How does a small protein grip a surface made mostly of loops? This site, on a Zn(2)-C6 fungal-type domain-containing protein from Cochliobolus heterostrophus, mixes greasy side chains with charged glutamates and exposed backbone. A binder has to cover the first without stranding the polar groups that it cuts off from water.

The target sequence is: MRERRLALLRAEAEVARRQLEVAKIEALKHVDAEKDDSTSSIQECAKEQAEERQARAKKVEYAGLEMVTKCDYCKEKGLRCFLDEATGQCASCITMDAECSIFVSEEEWEKVEQKKRRKRLEIAHLKARLAQSNVELLEAEIQEQSYAHHDLVVAKELDRVKEQAERSSASGTDPPVEPPLCRPLADLG

The starting binder, a helical miniprotein of 63 residues, is: SFREALERARGHPIIARQLILMQGAIERAERRIRSSSDGAERARRAFFVRQMRRHMAPLIAQL

Folding the sequences together gives this model.
Amino acid sequence: MRERRLALLRAEAEVARRQLEVAKIEALKHVDAEKDDSTSSIQECAKEQAEERQARAKKVEYAGLEMVTKCDYCKEKGLRCFLDEATGQCASCITMDAECSIFVSEEEWEKVEQKKRRKRLEIAHLKARLAQSNVELLEAEIQEQSYAHHDLVVAKELDRVKEQAERSSASGTDPPVEPPLCRPLADLG
Amino acid sequence: SFREALERARGHPIIARQLILMQGAIERAERRIRSSSDGAERARRAFFVRQMRRHMAPLIAQL
């Protein structure tokens, strides 16, 4: 399985290399076709700039800091990422004359920090709502216990009155019913 | 602190070496900031220091 994937990647890399070489040839043809009179100066300047970038990149590979956390380009291509301290670009991105993602702009950092601040505030609000809901639940449970206790007291009083009335009809009276006890109700939950 | 982070990294030699190299780069940049009179250079190097510390933080968090 890994051998098949490696073979496919090698074939794709070879095709990409050939396509790049073809694209270089086509770009040179377009430059020549568009500039008939004096395009050699423009081509020479572009070649010199590419060679300068490559020389700088080679120096960065030699002397730069290899980053364990790679930029997106190096990560995607499986390349080692050597950081240039002077420019904040890695060697591969210098060669390609591309923006390096190794350092995220201050604007992008600020956007992430603002998102974090918003989420922290949101979490705090949700925690406060949760705490308030717990208080309200407990208050409702206490009121439920109070109602249940009241119903028990009423039921005992009705039984006492009923027993007293039955004993009066039978011409006898027993000692008074004991007053209701003040006790916590069982959890009905 | 960097010293405390380095002690925690004793079991992670790749991370420890990376932190040492990154701290060295920070210290070099800070020396250049102190010796530079060019405001643009000072700003670029200050940005480099902030970014390097941002890259160090997740490595330290793995310890």

All structures and outcomes here come from computation, and no affinity has been measured. Each design is compared with the baseline, the best design up to that point. Mutations are always in the binder, whose second and third helices face the target.

Design 1 makes the mutation Q51E in helix 3. Gln51 rests against the target's Phe103 and hydrogen-bonds to the backbone of its Val104. In which direction does Q51E push predicted binding?

Result: Sharply downward. The model cannot place the binder with confidence. Glutamate lacks the amide that lets glutamine donate a hydrogen bond, and it brings negative charge near the target's Glu106, so either may be responsible.

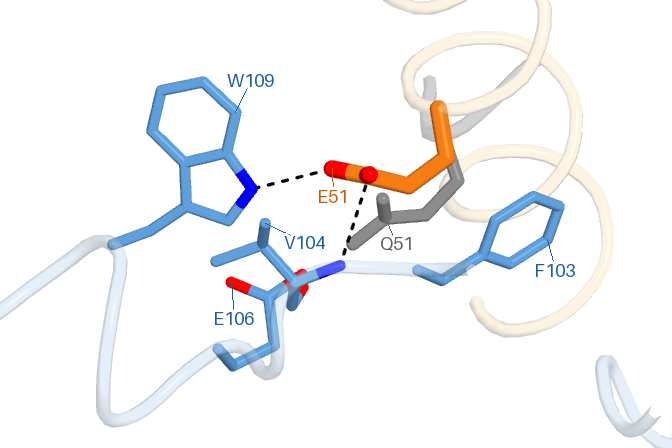
Q51E beside target Phe103, Val104, Glu106 and Trp109, with the old side chain gray, the new one orange and target residues blue. Only one of the repeated predictions is pictured each time, with dashes for its possible hydrogen bonds; the text goes by what most predictions agree on, which may be fewer bonds.

Design 2 combines R44F and M52I in helix 3. Arg44 has no lasting contact, while Met52 touches the target's Leu65. Is the effect on predicted affinity positive, negative or null?

Result: Positive, and this becomes the baseline. Phe44 lies against target Ala86 and Thr87, and Ile52 against Phe103. The binder's Met22 also reaches target Met67, and its Arg45 hydrogen-bonds to the backbone of Glu85. Broader nonpolar coverage is a plausible cause, though neither mutation can be credited alone.

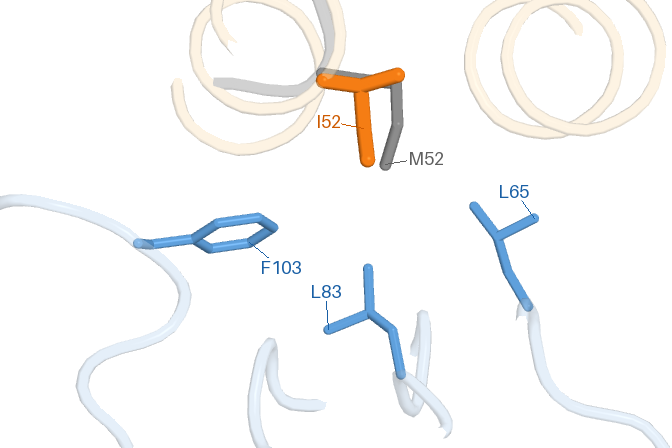
M52I near target Leu65, Leu83 and Phe103, with the old binder superposed on the new pose.

Design 3 tries A43I, replacing a helix 3 alanine that makes no consistent contact. Would you class it as affinity-enhancing, affinity-reducing or neutral in the model?

Result: Neutral, so the baseline stays. Isoleucine finds no steady partner either, and extra greasy surface presumably earns nothing without something to cover.

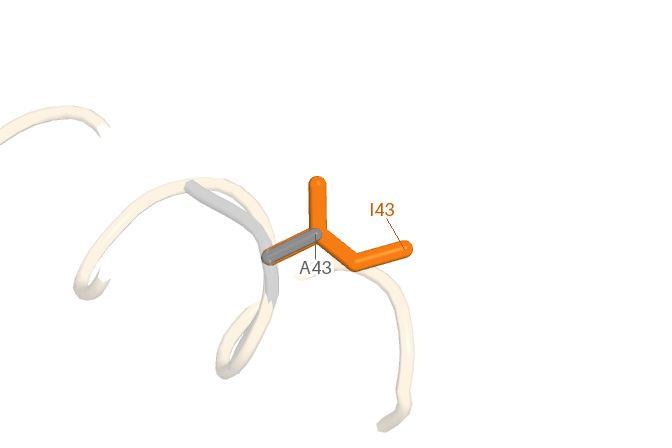
A43I, with the old binder superposed on the new pose and no target residue near enough to draw.

Design 4 introduces A25N in helix 2, where Ala25 only grazes the target's Leu65 and Glu85. Good idea or bad idea for predicted binding?

Result: Bad idea; it drops steeply. Asn25 presses on Leu65, while the binder's Arg32 gains a salt bridge to Glu85 and its Leu59 meets target Val68. These gains do not explain the drop. Perhaps a larger, polar group is costly in a tight spot beside leucine.

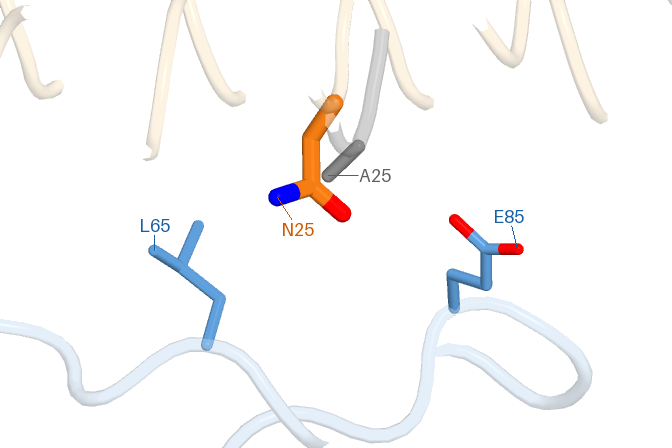
A25N with target Leu65 and Glu85.

Design 5 pairs D38G with Q51M. Asp38 sits in a binder loop without steady contacts, and Gln51 touches target Phe103 and bonds to the Val104 backbone. Would this be a step backward?

Result: Yes, predicted binding worsens. Gly38 has no partner, and Met51 lies against target Phe103 and Trp109 but cannot supply the hydrogen bond. That loss is the likelier cause, although glycine could also loosen the loop.

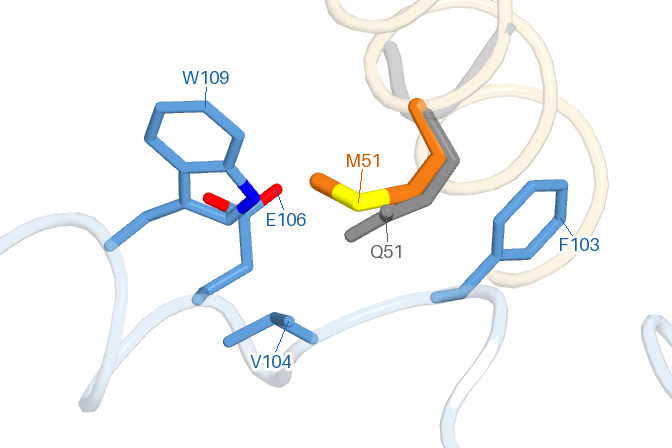
Q51M among target Phe103, Val104, Glu106 and Trp109.

Design 6 makes F47Q in helix 3. Phe47 leans on the target's Phe103 and Glu106. Which way does predicted binding move?

Result: Downward. Gln47 loses Phe103 and only brushes Glu106. A flexible, polar side chain seems a poor substitute for a nonpolar ring against another ring.

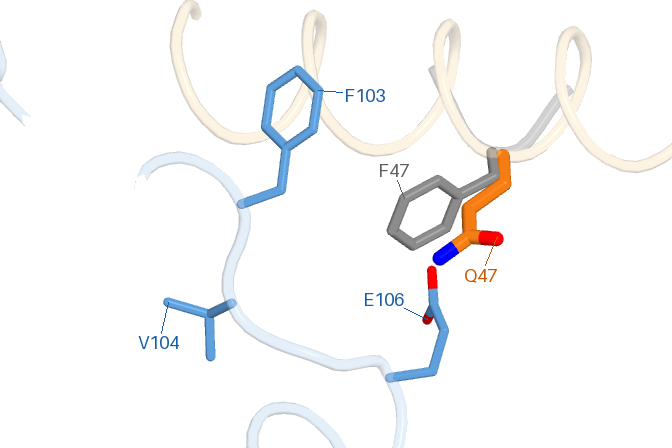
F47Q beside target Phe103, Val104 and Glu106.

Design 7 changes the loop residue Asp38, which has no regular partner, through D38Q. Is the effect on computed affinity positive, negative or null?

Result: Null. Gln38 is equally unengaged, so the charge here appears unimportant. This adds suspicion to Q51M in design 5, without clearing glycine.

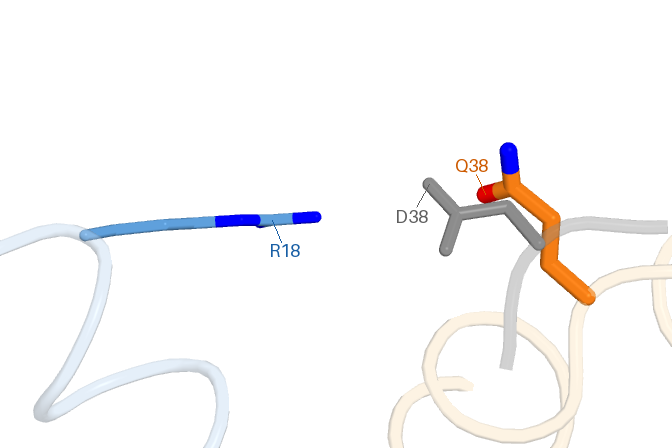
D38Q with the target's Arg18.

Design 8 introduces R45W in helix 3. In the baseline, Arg45 hydrogen-bonds to the backbone of the target's Glu85. Is this variant predicted to enhance affinity, reduce it or leave it alone?

Result: Strongly affinity-reducing, with no reliable pose emerging. Tryptophan probably cannot reproduce arginine's long, flexible reach to the backbone, and it removes a positive charge beside an acidic residue.

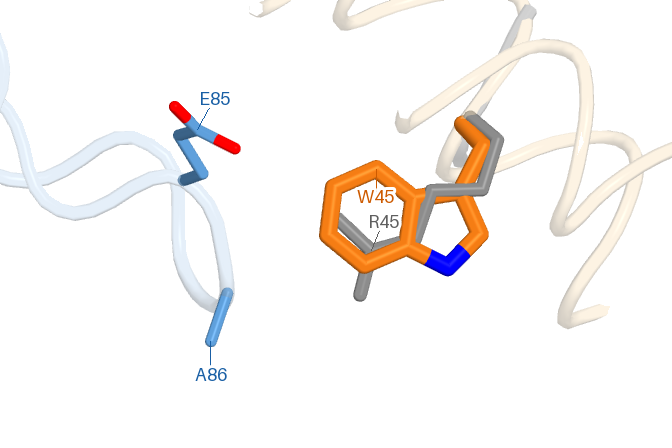
R45W near target Glu85 and Ala86, with the variant superposed on the earlier design's pose.

Design 9 joins M22W in helix 2 with F47M. Met22 contacts the target's Leu65 and Met67, and Phe47 its Phe103 and Glu106. Good idea or bad idea, according to the model?

Result: Bad idea; predicted binding falls. Trp22 keeps the old partners and adds Val68, while Met47 keeps only Phe103. The binder's Ala25 settles against Leu65, but its Leu21 leaves Leu65 and its Ile52 leaves Phe103. Tryptophan's bulk may shift the helices, or the missing ring at 47 may be the cost; this design cannot separate them.

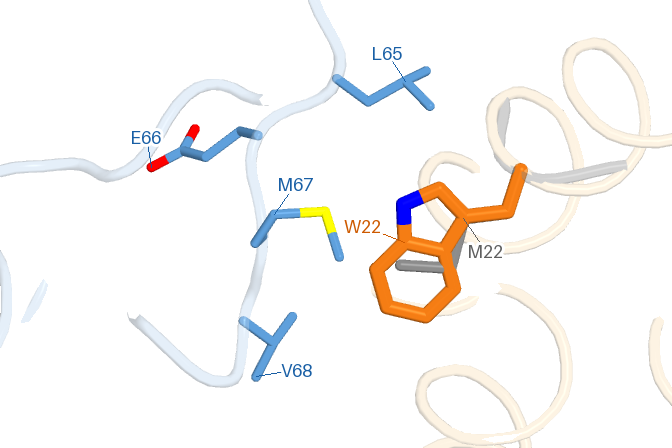
M22W along target Leu65, Glu66, Met67 and Val68, with the old binder superposed on the new pose.

Design 10 combines F44V and I52M. Phe44 covers the target's Ala86 and Thr87, and Ile52 touches its Phe103. Would these mutations set the binder back?

Result: Yes, predicted binding is much worse. Met52 meets target Leu65 and Met67, while Val44 touches Glu14 and Arg18, far away in the target's sequence. Binder Phe47 picks up Ala11 and Val15 in that same stretch, and Arg50 picks up Leu8 while losing its salt bridge to Glu106. The binder also gives up Arg45's bond to Glu85 and Phe48's contact with Leu83. The modelled arrangement seems to have shifted, suggesting that the original pair helps hold it in place.

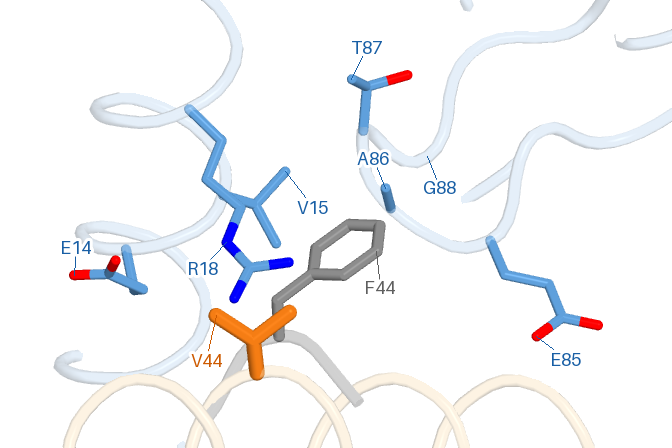
F44V with target Glu14, Val15, Arg18 and the stretch from Glu85 to Gly88.

Design 11 makes R54S in helix 3. Arg54 forms a salt bridge with the target's Glu106 and lies along its Trp109. In which direction does R54S push predicted binding?

Result: Downward. Ser54 holds neither partner, probably because it is too short. Charge and reach vanish together, so either could matter.

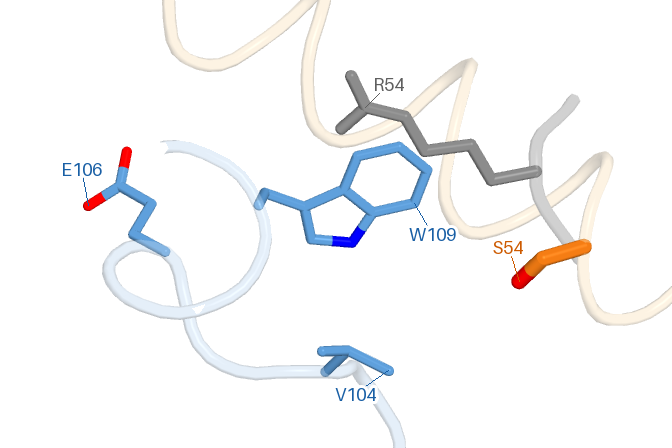
R54S near target Val104, Glu106 and Trp109.

Design 12 tries F47H, exchanging the ring that touches target Phe103 and Glu106 for a different one. Is the predicted effect on affinity positive, negative or null?

Result: Negative. Like glutamine, His47 misses Phe103 and merely skims Glu106. Being aromatic is apparently insufficient when the ring is smaller and more polar.

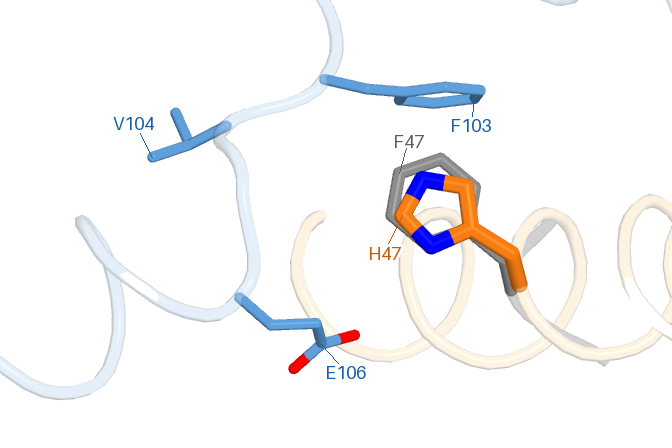
F47H beside target Phe103, Val104 and Glu106.

Design 13 introduces M22Y, at the methionine resting on the target's Leu65 and Met67. Would you class it as affinity-enhancing, affinity-reducing or neutral in the model?

Result: Affinity-enhancing, and it is carried forward as the new baseline. Tyr22 keeps both partners and hydrogen-bonds to the backbone of target Val68. The binder's Leu59 also reaches Val68, while its Leu21 lets go of Leu65. Tyrosine likely suits this loop because its ring covers greasy side chains while its hydroxyl satisfies the backbone, a bond that tryptophan did not make in design 9.

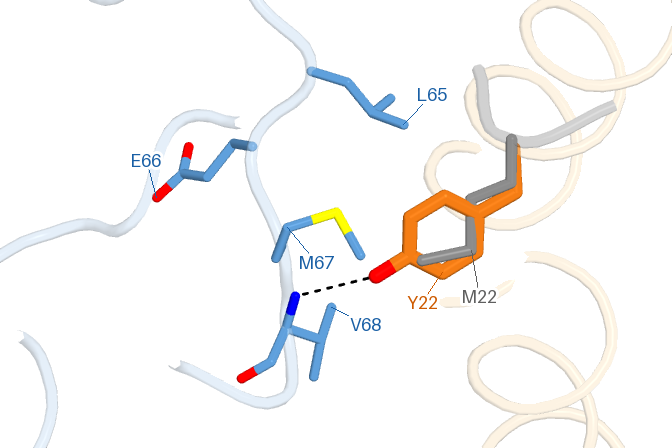
M22Y along target Leu65, Glu66, Met67 and Val68.

Design 14 pairs F44R with F47R. In this baseline, Phe44 lies on the target's Ala86 and Thr87, and Phe47 on its Phe103. Good idea or bad idea for computed binding?

Result: Bad idea; it weakens. Arg44 finds no stable partner, and Arg47 hardly reaches Glu106. The binder's His55 gains contact with Phe103, but its Arg45 loses the bond to Glu85. Despite the nearby glutamates, added positive charge does not seem to repay the lost packing.

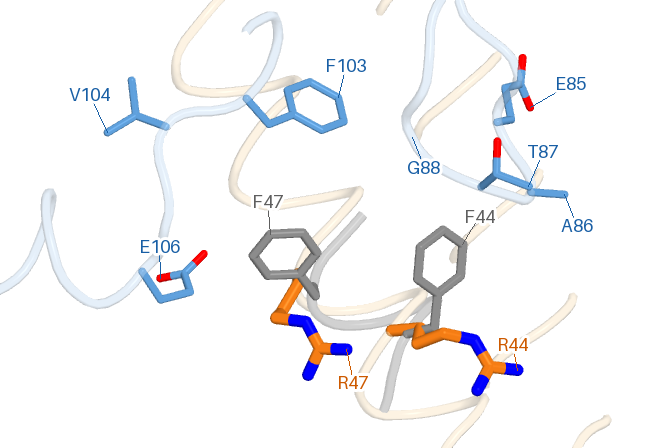
F44R and F47R with target Glu85, Ala86, Thr87, Phe103 and Glu106.

Design 15 makes F47E, again replacing the ring against the target's Phe103. Would this be a step backward?

Result: Yes, predicted binding worsens greatly, and no trustworthy pose is found. Glutamate probably compounds the loss of nonpolar contact by repelling the target's Glu106.

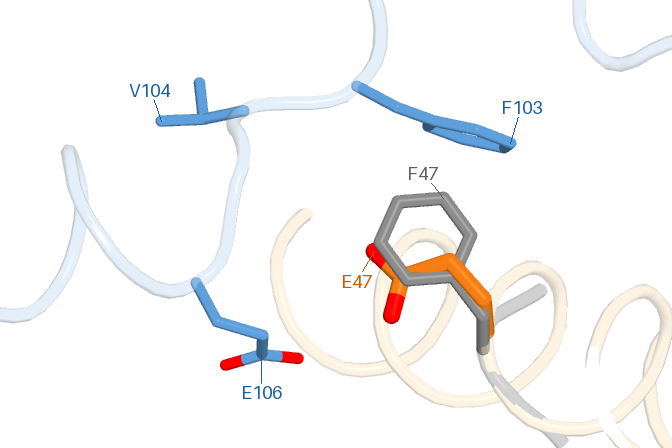
F47E near target Phe103, Val104 and Glu106, with the variant superposed on the earlier design's pose.

Design 16 combines A25H and R32V in helix 2. Ala25 lightly touches the target's Leu65 and Glu85, and Arg32 has no persistent contact. Which way does predicted binding go?

Result: Downward. His25 presses on both target residues and hydrogen-bonds to Glu85, while Val32 stays unengaged. The binder's Leu21 regains Leu65, but its Phe48 loses Leu83. Crowding at 25 would fit both this design and A25N, though R32V may contribute.

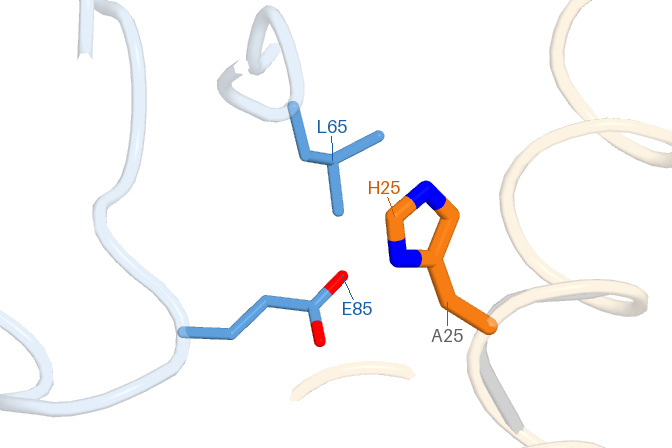
A25H with target Leu65 and Glu85, and the old binder superposed on the new pose.

Design 17 joins R32A with R54K. Arg32 lacks a steady partner, while Arg54 pairs with the target's Glu106 and lies on its Trp109. Is the effect on predicted affinity positive, negative or null?

Result: Null, so the baseline stays. Ala32 makes no lasting contact, and Lys54 keeps Trp109 without the salt bridge. Set beside R54S, this suggests that a long, positive side chain against Trp109 matters more than that particular bridge.

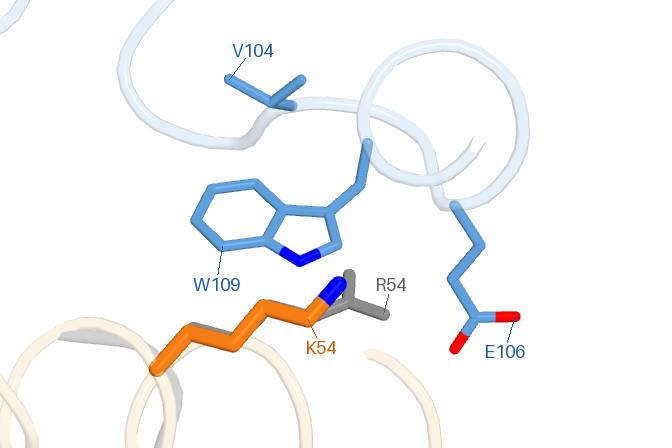
R54K near target Val104, Glu106 and Trp109.

The best design overall is design 13, which carries M22Y, R44F and M52I and is predicted to bind far better than the starting binder, with a confidently modelled interface.

Its sequence is: SFREALERARGHPIIARQLILYQGAIERAERRIRSSSDGAERAFRAFFVRQIRRHMAPLIAQL

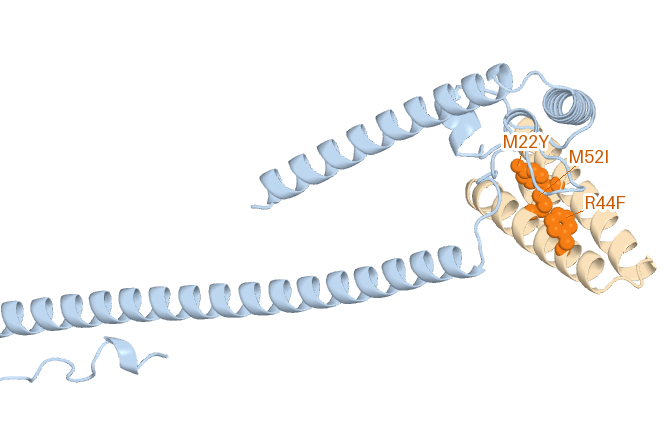
The final complex, with the target pale blue, the binder pale orange and side chains that differ from the start shown as orange spheres.

So what does this target want? The predictions favor nonpolar packing around its Phe103, supplied by the binder's Phe47, Phe48 and Ile52, with Phe44 covering target Ala86 and Thr87. Phe44 and Ile52 are supported as a pair, and no replacement tried for Phe47 matches it. They also favor side chains that hydrogen-bond to the target's loop backbone: Tyr22 to Val68, Arg45 to Glu85 and Gln51 to Val104. Binder position 54 appears to need a long, positive residue against target Trp109.

Other modelled contacts were never tested by mutation. These include Phe48's packing, the salt bridges from binder Arg28 to Glu85 and Arg50 to Glu106, and the backbone bonds from binder Gln18 to Glu66 and His55 to Ile102.

The predictions argue against negative charge at binder positions 47 and 51, polar residues at 47, tryptophan at 45, serine at 54, and larger polar residues in place of Ala25. Positions 32, 38 and 43 make no steady contact in the best design and seem to offer little gain.